# Reading a Nanobody Interface on Nup50

## The starting interface

The target is Nup50, a nuclear pore complex protein that takes part in traffic between nucleus and cytoplasm. The sequence used here may be one domain of it.

Target sequence: MEREETDEPPKVDVKEVKEDDAFYSKKCKLFYKKDSEFKEKGVGTLHLKKSNDDKVQLLIRADTNLGHILLNILLQASLHVSRLGKNNVMVVCVPNPPVDEKNPSSPVPLLIRVKTSEDADQLHQLLEEKKA

The binder is a nanobody, a single antibody domain that reaches its target mainly through three loops, CDR1, CDR2 and CDR3.

Starting design: QVQLQESGGGLVQAGGSLRLSCAASGRNFRILMMGWFRQAPGKEREFVAAVEWSSGSTYNADSVKGRFTISRDNAKNTVSLQMNSLKPEDTAVYYCAADAQSPDSYEPREYWGQGTQVTVSS

Structure prediction before any mutation:
């Protein structure tokens, strides 16, 4: 966190916006495809949570004190999930929040980058397993 | 860069009300989330309330649920905190925070105001 010097208060760790009911969590970086290249959307933590509809929610929140939402979707059986490169998992979905306000209902390829290829394998397998 | 300016703090009797406001300013920025934290003397800073900018979804700490209401004004890049039924334990410096994206940064950043004092007397 950037902070202004002088009498500013010390940084404190506040966790009121959190995902205590997630059954899987993993640090990641999220990218979205625009103009034939992947653009960085942010760094955060991916959570998988059970929703009330027997579906699994995929939620990525930024690593900030407020934790703004980078991605919030429900896994569906039709969701395209695949590996790309060493440590990325690609999903194609209608992103929420939208990345293109002019075409908010259009599917967009997203990359979820994790630390290791083993983590990417685990995430890929888990997403395939949990989509309904 | 994005700058946050709080207003509306002050002294109030227990049971009273105050409304805090925080305006975000800067060049070519987009707010993703805004909210309030507070820090009482000798205590750690704690979360109070926040609003997700695109959806309008709100979050409140349990300690203020039912008494504080956060709201936003998209056109003015302003978040407000209506504080009702104030108690002496609500006495603190209240800080505005924002997650915002500017064109000079390739990822969103966390911004903080300088704080506004709220004092609730018995």
């Amino acid at each position: 966190m950037e902070r202004e010097e002088t009498d500013e208060p010390p940084k404190v760790d506040v966790k009121e916006v959190k995902e205590d009911d997630a059954f899987y969590s993993k640090k990641c970086k999220l990218f979205y495809k625009k103009d034939s290249e992947f653009k960085e959307k942010g760094v955060g933590t991916l959570h998988l949570k059970k929703s009330n509809d027997d579906k699994v929610q995929l939620l990525i929140r930024a690593d900030t004190n407020l934790g703004h939402i980078l991605l919030n979707i429900l896994l569906q059986a039709s969701l395209h999930v695949s590996r790309l490169g060493k440590n990325n998992v690609m999903v194609v979905c209608v992103p929420n929040p939208p990345v293109d306000e002019k075409n908010p209902s259009s599917p967009v390829p997203l990359l979820i980058r994790v630390k290791t290829s083993e983590d990417a394998d685990q995430l890929h397998q888990l997403l395939e397993e949990k989509k309904a | 860069q994005v700058q946050l300016q709080e207003s509306g703090g002050g002294l109030v009797q227990a049971g009273g009300s105050l409304r805090l406001s925080c305006a975000a300013s800067g060049r070519n920025f987009r707010i993703l989330m805004m909210g309030w934290f507070r820090q009482a003397p000798g205590k750690e800073r704690e979360f109070v309330a926040a609003v997700e900018w695109s959806s309008g979804s709100t979050y409140n700490a349990d300690s203020v649920k039912g008494r504080f209401t956060i709201s936003r004004d998209n056109a003015k890049n302003t978040v407000s905190l209506q504080m009702n039924s104030l108690k002496p334990e609500d006495t603190a410096v209240y800080y505005c925070a924002a997650d915002a994206q500017s064109p000079d940064s390739y990822e969103p950043r966390e911004y903080w105001g300088q704080g506004t004092q709220v004092t609730v007397s018995s």

Residue numbers simply count along each chain as shown, not by an antibody numbering scheme. All structures and binding outcomes here are computed, not measured, so experiments could disagree with them.

The starting design sits over the target's T64-to-I69 stretch. From CDR3, the binder's D99 hydrogen-bonds to the target's T64 and H68, and E110 to N65. From CDR1, L32 and M33 rest against H68, and M33 also touches L66. In CDR2, Y59 hydrogen-bonds to the target's R61 and E52 lies on I69. Framework residues F37, F47 and W112 add contacts with V14, E16, V17, N65 and L66. One awkward spot is visible: the binder's E107 lies near the target's E40, and both are negative.

Each candidate below changes the running best, the design carried forward at that point. Try to answer each question before reading the result.

## CDR3, from T64 to H68 and out to K41

Candidate 1: evaluate how S102T, in CDR3, affects this binder compared with the running best.

Result: S102T probably matches the running best, which stays as it was. S102 has no steady contact with the target, and neither does T102. The replacement adds one methyl group and keeps the hydroxyl, a small change at a position that seems to carry little of the interface.

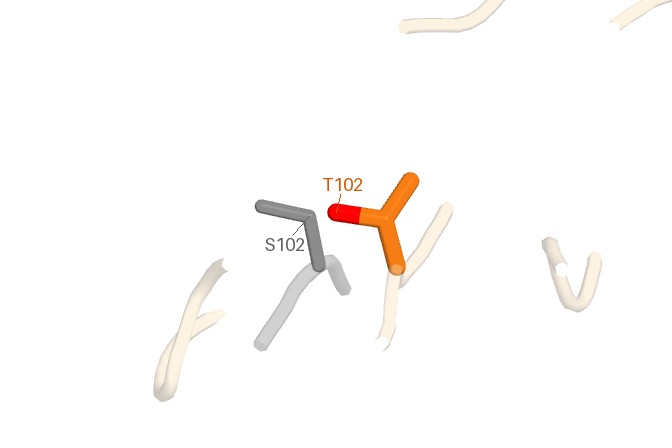
S102T in the binder, with the old side chain in gray and the new one in orange; no target residue is close enough to be drawn. Each close-up shows one of several predicted models, with close polar atoms joined by dashes; some don't hold up in repeat predictions, and the text doesn't count them.

Candidate 2: is D99E, also in CDR3, worth pursuing for binding?

Result: No, D99E is predicted to bind worse, and D99 stays. The listed contacts do not explain this: E99 still hydrogen-bonds to the target's T64 and H68 and still touches L66. The charge is also unchanged. What differs is length, so the extra carbon may fit less comfortably here.

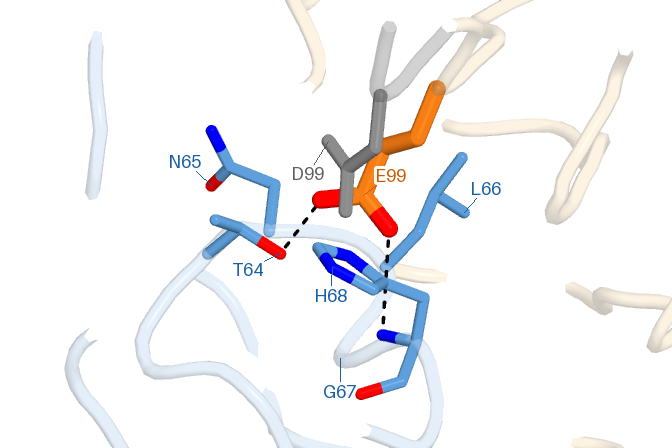
D99E in the binder, beside the target's T64, N65, L66, G67 and H68.

Candidate 3: predict the direction in which S102D+E110D, two CDR3 replacements, shifts affinity for the target.

Result: Downward, and by a lot; S102D+E110D is expected to lose much of its affinity, so it is not carried forward. In the running best, E110 hydrogen-bonds to the target's N65 and lies against T64 and N65, while S102 touches nothing steadily. The model gives no trustworthy placement for the pair, so new contacts cannot be read. D110 keeps the charge but is shorter, and may reach N65 less well. The pair does not show which replacement matters more.

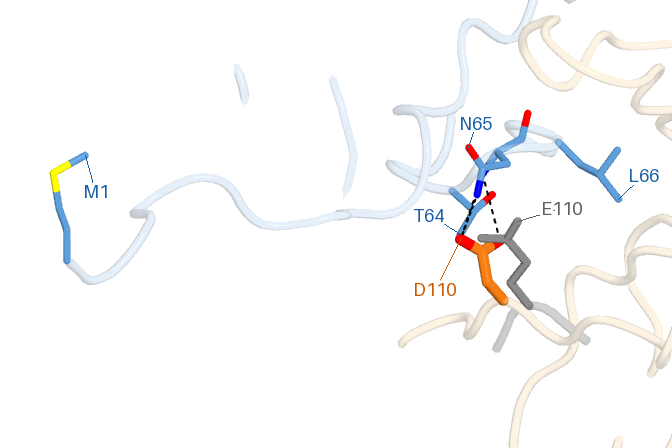
E110D in the binder, with the target's M1, T64, N65 and L66.

Candidate 4: may I ask whether A98P+E110Q, again in CDR3, binds the target less or more avidly than the running best?

Result: Far less avidly, by prediction, for A98P+E110Q; the running best stands. A98 makes only slight contact with the target's L66, whereas E110 holds N65. Q110 is similar in size to glutamate but has no charge, and P98 stiffens the loop. Either could contribute, and the uncertain pose does not separate them.

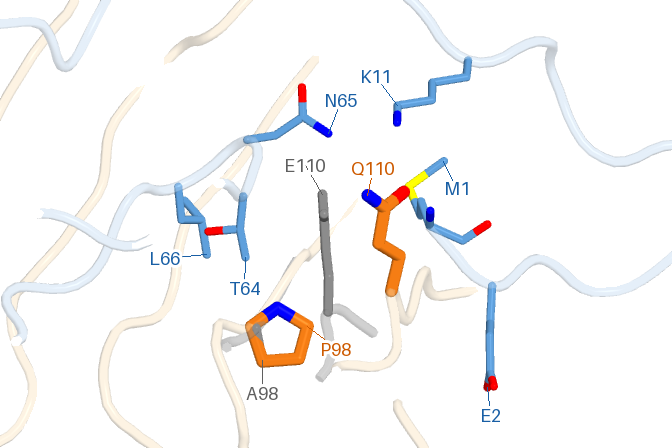
E110Q and A98P in the binder, laid onto the earlier design's pose, near the target's M1, E2, K11, T64, N65 and L66.

Candidate 5: evaluate how A50P+D99Q+Y106I+R109G, one replacement in CDR2 and three in CDR3, affects this binder compared with the running best.

Result: A50P+D99Q+Y106I+R109G probably falls far short of the running best, which is kept. D99 has the most to lose, with its hydrogen bonds to the target's T64 and H68. A50 and Y106 only graze L66 and E40, and R109 has no steady partner. Q99 is longer than aspartate and uncharged, which may suit this spot poorly, but four changes at once and an unreliable pose leave the cause open.

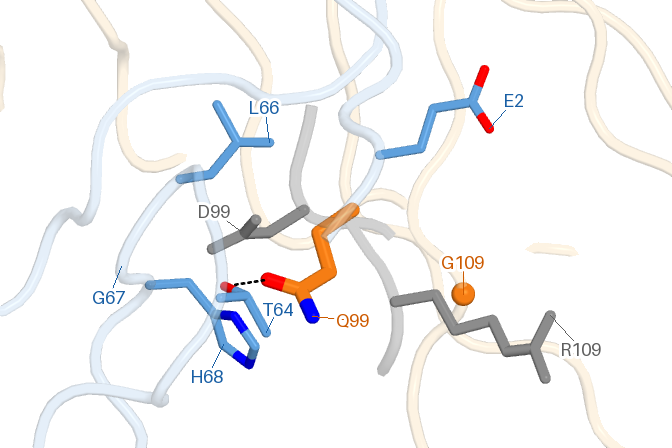
D99Q and R109G in the binder, with the target's E2, T64, L66, G67 and H68.

Candidate 6: is Q101E+Y106P, a CDR3 pair, worth pursuing for binding?

Result: Yes, Q101E+Y106P is predicted to bind better and becomes the running best. Q101 has no steady contact, while E101 comes lightly against the target's K41. P106 keeps the slight touch on E40 that Y106 had. A negative side chain near a positive lysine is a plausible source of the gain, though the two replacements were not tested apart.

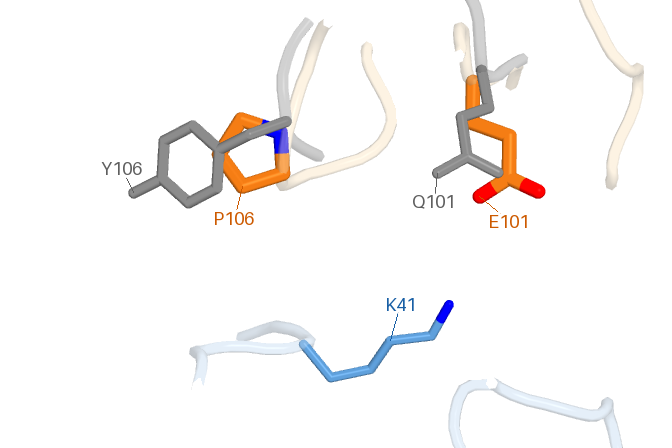
Y106P and Q101E, with the old binder laid onto the new pose, near the target's K41.

## CDR1 over H68

Candidate 7: predict the direction in which N28G+M33A+D104G+P108A, two replacements in CDR1 and two in CDR3, shifts affinity for the target.

Result: Neither direction; N28G+M33A+D104G+P108A is expected to leave affinity about the same, and the running best is kept. A33 still touches the target's L66 and H68, but A108 only grazes H68, where P108 lay against it. N28 and D104 have no steady contact before or after replacement. Elsewhere, the binder's E52 gives up a salt bridge with R61 and gains a hydrogen bond to the backbone of I69. These gains and losses may roughly cancel.

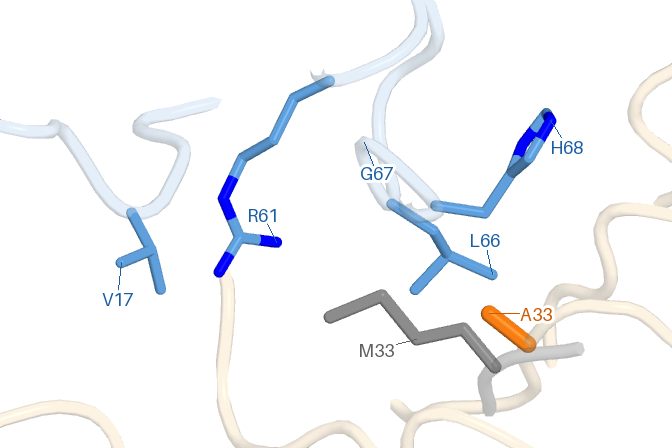
M33A in the binder, beside the target's V17, R61, L66, G67 and H68.

Candidate 8: may I ask whether L32A, in CDR1, binds the target less or more avidly than the running best?

Result: About equally avidly, by prediction, so L32A is not carried forward. A32 still lies against the target's H68, as L32 did. A small nonpolar side chain therefore seems enough to keep this contact. As the pose shifts, E52 gains a hydrogen bond to the backbone of I69, while D99 loses one to the backbone of H68.

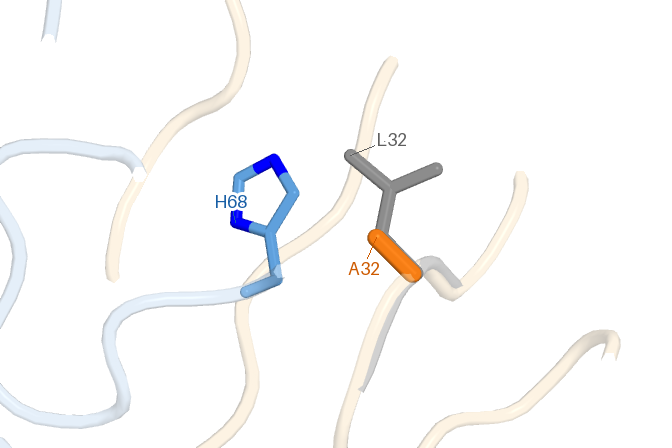
L32A, with the old binder laid onto the new pose, at the target's H68.

## CDR2 beside V17 and R61

Candidate 9: evaluate how Y59R, in CDR2, affects this binder compared with the running best.

Result: Y59R probably outperforms the running best and takes its place. Y59 lies on the target's V17 and hydrogen-bonds to R61. R59 keeps V17 but sits near R61 with the same positive charge, an apparent drawback. In exchange, its side chain hydrogen-bonds to the backbone of L66, which may help offset that. The pose also shifts, bringing the binder's W112 onto V12 and costing E52 its salt bridge with R61.

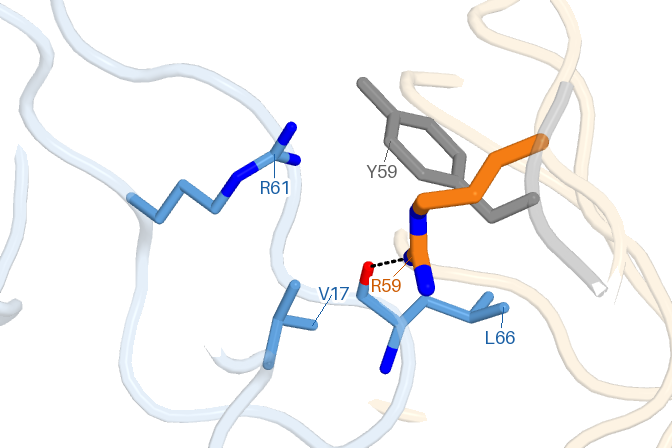
Y59R in the binder, with the target's V17, R61 and L66.

## The middle of the interface, around L66 and H68

Candidate 10: is G35L, at the end of CDR1, worth pursuing for binding?

Result: No, G35L is predicted to bind far worse, and G35 stays. Glycine has no side chain, and G35 only just meets the target's L66. Leucine adds considerable bulk at this close approach, so crowding is the likely problem. The model has no firm pose for L35 to confirm it.

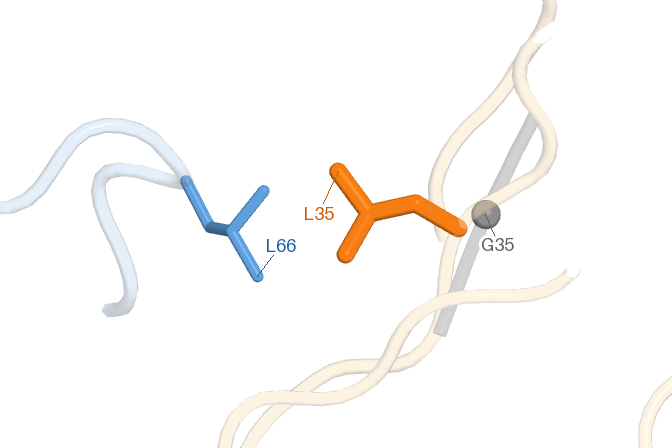
G35L in the binder, near the target's L66.

Candidate 11: predict the direction in which D99F, in CDR3, shifts affinity for the target.

Result: Sharply downward; D99F is expected to cost much affinity, and the running best is unchanged. D99 hydrogen-bonds to the target's T64 and H68, but F99 only lies against H68. A nonpolar ring cannot replace those polar contacts. The binder's L32 also loses H68 as the pose shifts, and a regained salt bridge between E52 and R61 does not appear to make up for it.

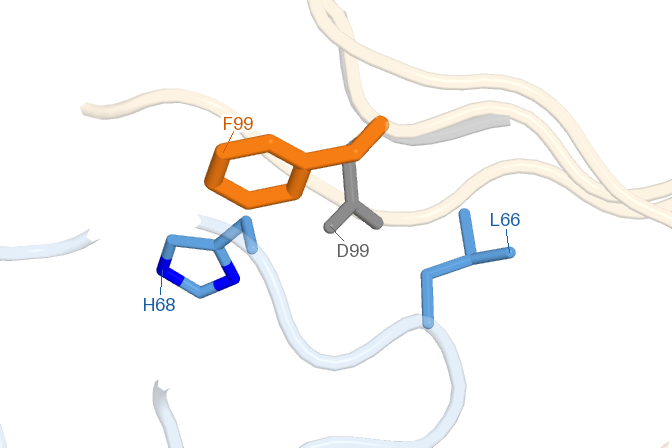
D99F, with the old binder laid onto the new pose, beside the target's L66 and H68.

Candidate 12: may I ask whether R30S+G35S+A50L+P108T, spread across all three loops, binds the target less or more avidly than the running best?

Result: Far less avidly, by prediction, for R30S+G35S+A50L+P108T, so nothing is carried forward. R30 has a salt bridge with the target's E101, though it also lies near the like-charged K41. P108 rests on H68, and both G35 and A50 come close to L66. S30 cannot form the salt bridge, and S35 and L50 add bulk near L66. Any of these may matter; without a dependable pose, the blame cannot be divided.

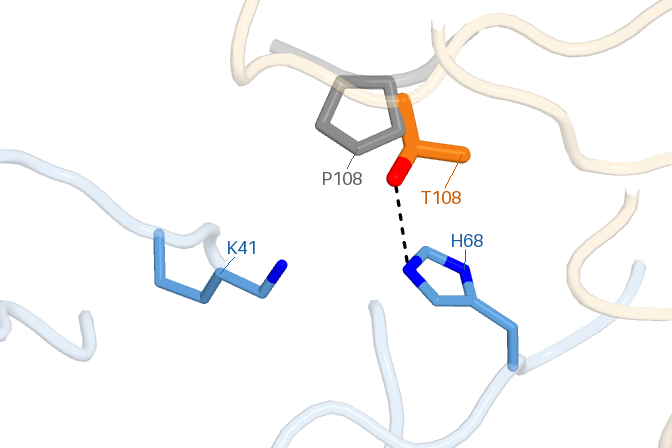
P108T in the binder, with the target's K41 and H68.

## The outer edges of CDR2 and CDR3

Candidate 13: evaluate how R59Y+E107V, one replacement in CDR2 and one in CDR3, affects this binder compared with the running best.

Result: R59Y+E107V probably matches the running best, which keeps R59 and E107. Y59 recovers the hydrogen bond to the target's R61 but loses the one R59 makes to the backbone of L66. V107 still lies against E40, now without a negative charge facing another. Relief there may balance a loss at position 59, but the pair cannot prove it.

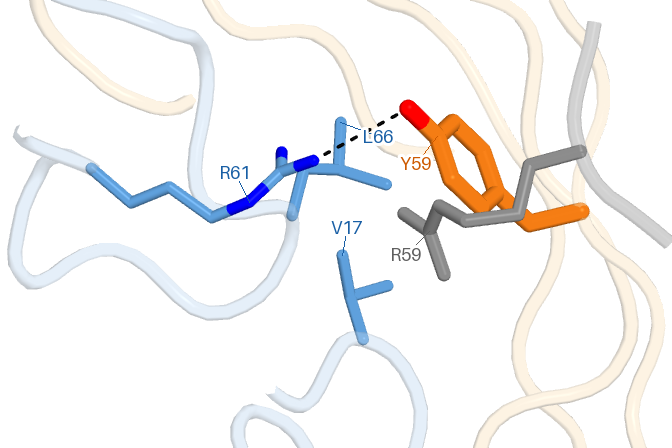
R59Y in the binder, beside the target's V17, R61 and L66.

Candidate 14: is G35S+D99N, from CDR1 and CDR3, worth pursuing for binding?

Result: No, G35S+D99N is predicted to bind far worse, and the running best remains. D99 hydrogen-bonds to the target's T64 and H68, while G35 sits close to L66. N99 is nearly the size of aspartate but lacks its charge, and S35 adds a side chain where there was none. Both are possible causes, and the model offers no clear pose to choose between them.

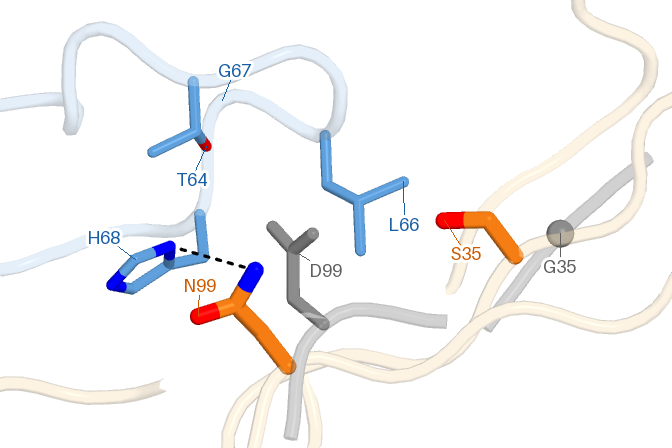
D99N and G35S in the binder, with the target's T64, L66, G67 and H68.

Candidate 15: predict the direction in which M33A, in CDR1, shifts affinity for the target.

Result: Upward; M33A is expected to raise affinity and becomes the running best. M33 touches the target's L66 and H68, while the smaller A33 keeps only H68. The binder's E52, however, now reaches H68 and hydrogen-bonds to the backbone of I69. Trimming the bulky methionine may make room for this.

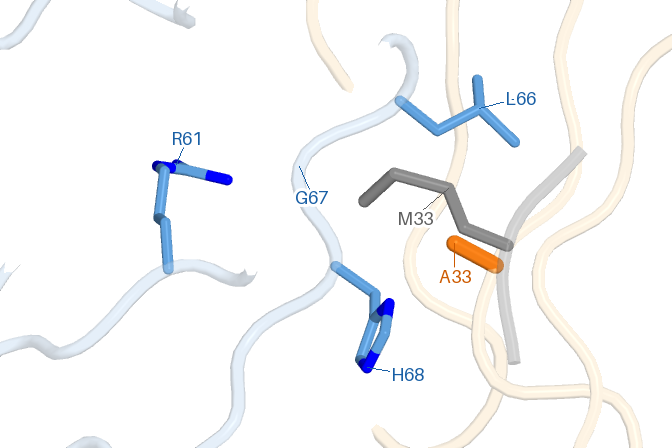
M33A in the binder, beside the target's R61, L66, G67 and H68.

Candidate 16: may I ask whether M34F+A97W+P106R+E110L, one replacement in CDR1 and three in CDR3, binds the target less or more avidly than the running best?

Result: Far less avidly, by prediction, for M34F+A97W+P106R+E110L; the running best holds. E110 hydrogen-bonds to the target's N65, both side chain and backbone, and nonpolar L110 cannot. A97 fits against L66, where W97 is much larger. Those are the likeliest troubles, but the four are not separated and the pose is unsure.

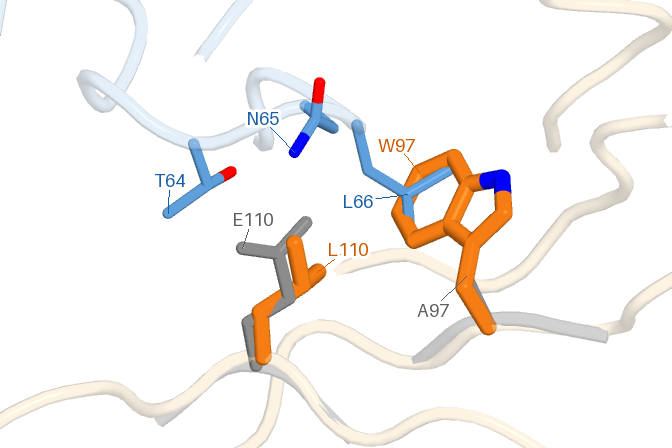
E110L and A97W in the binder, laid onto the earlier design's pose, near the target's T64, N65 and L66.

Candidate 17: evaluate how L32A+S105N+E107V+P108A, one replacement in CDR1 and three in CDR3, affects this binder compared with the running best.

Result: L32A+S105N+E107V+P108A probably outperforms the running best and replaces it. E107 sits near the target's E40, negative beside negative; V107 removes that clash of charge and lies on both E40 and G42. A32 keeps H68, A108 only brushes it, and N105 has no steady contact. Position 107 offers the clearest reason, but the gain belongs to the group.

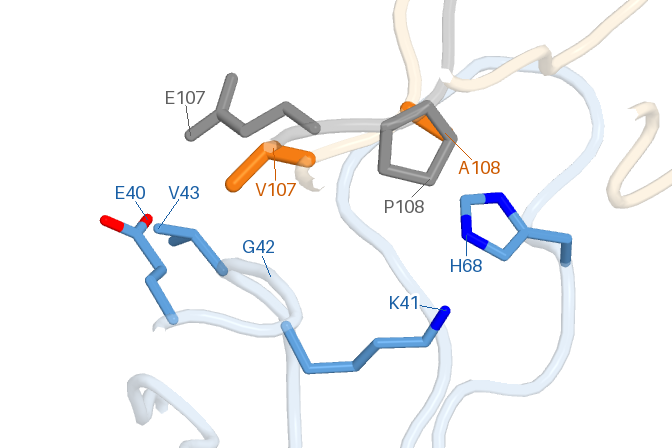
E107V and P108A in the binder, with the target's E40, K41, G42, V43 and H68.

Candidate 18: is A32L+S54G+R59Y+R109F, touching all three loops, worth pursuing for binding?

Result: No, A32L+S54G+R59Y+R109F is predicted to bind far worse, and the running best is retained. R109 has a salt bridge with the target's E8 that uncharged F109 cannot make. R59 hydrogen-bonds to the backbone of L66, A32 lies on H68, and S54 barely meets P97. Losing the salt bridge may weigh heavily, but the pose is unclear and the four changes arrive together.

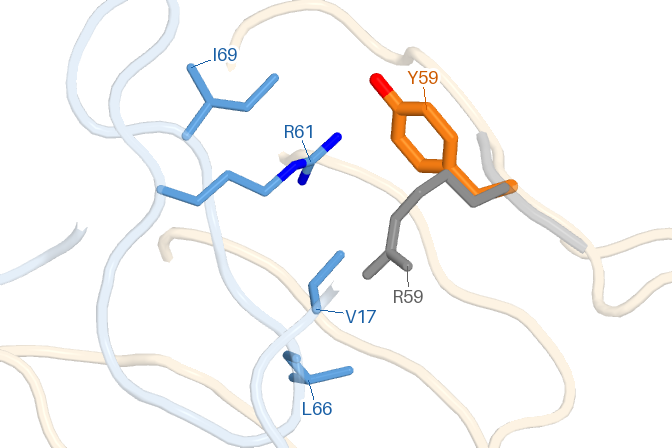
R59Y in the binder, laid onto the earlier design's pose, near the target's V17, R61, L66 and I69.

## The complete interface

The overall best is the design from candidate 17. It carries Q101E+Y106P, Y59R, M33A and L32A+S105N+E107V+P108A, and is predicted to bind far better than the starting design.

Final design: QVQLQESGGGLVQAGGSLRLSCAASGRNFRIAAMGWFRQAPGKEREFVAAVEWSSGSTRNADSVKGRFTISRDNAKNTVSLQMNSLKPEDTAVYYCAADAESPDNPVAREYWGQGTQVTVSS

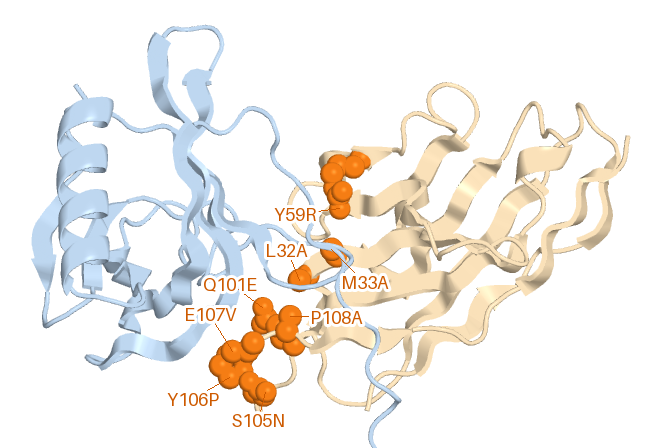
The whole final complex, with the target in pale blue, the binder in pale orange, and the side chains that differ from the start as orange spheres.

## What this target wants from a binder

The predictions favor a short, negative side chain at binder position 99, facing the target's T64 and H68. Aspartate holds up best: glutamate alone is worse and phenylalanine alone far worse, while glutamine and asparagine appear only in groups that fare far worse.

At position 110, facing N65, glutamate is the safe choice. Aspartate, glutamine and leucine all occur in much weaker candidates, but never alone.

Near L66, small residues are favored. Leucine at position 35 is strongly unfavorable by itself, and the evidence for keeping positions 50 and 97 small is suggestive only. Over H68, alanine suffices at position 32, and alanine at 33 helps in the later design, though it brought no clear gain within an earlier group.

Charge matters at the edges. A negative residue at 101 suits K41, and in the final model the two form a salt bridge. A positive residue at 109 can pair with E8. At 107, beside E40, uncharged valine looks preferable to glutamate, though it was never tested alone. At 59, arginine improves on tyrosine when swapped alone, yet tyrosine together with valine at 107 performs about equally, so that preference is less firm.

What to avoid, then, is bulk against L66, loss of the polar contacts at 99 and 110, and negative charge facing E40.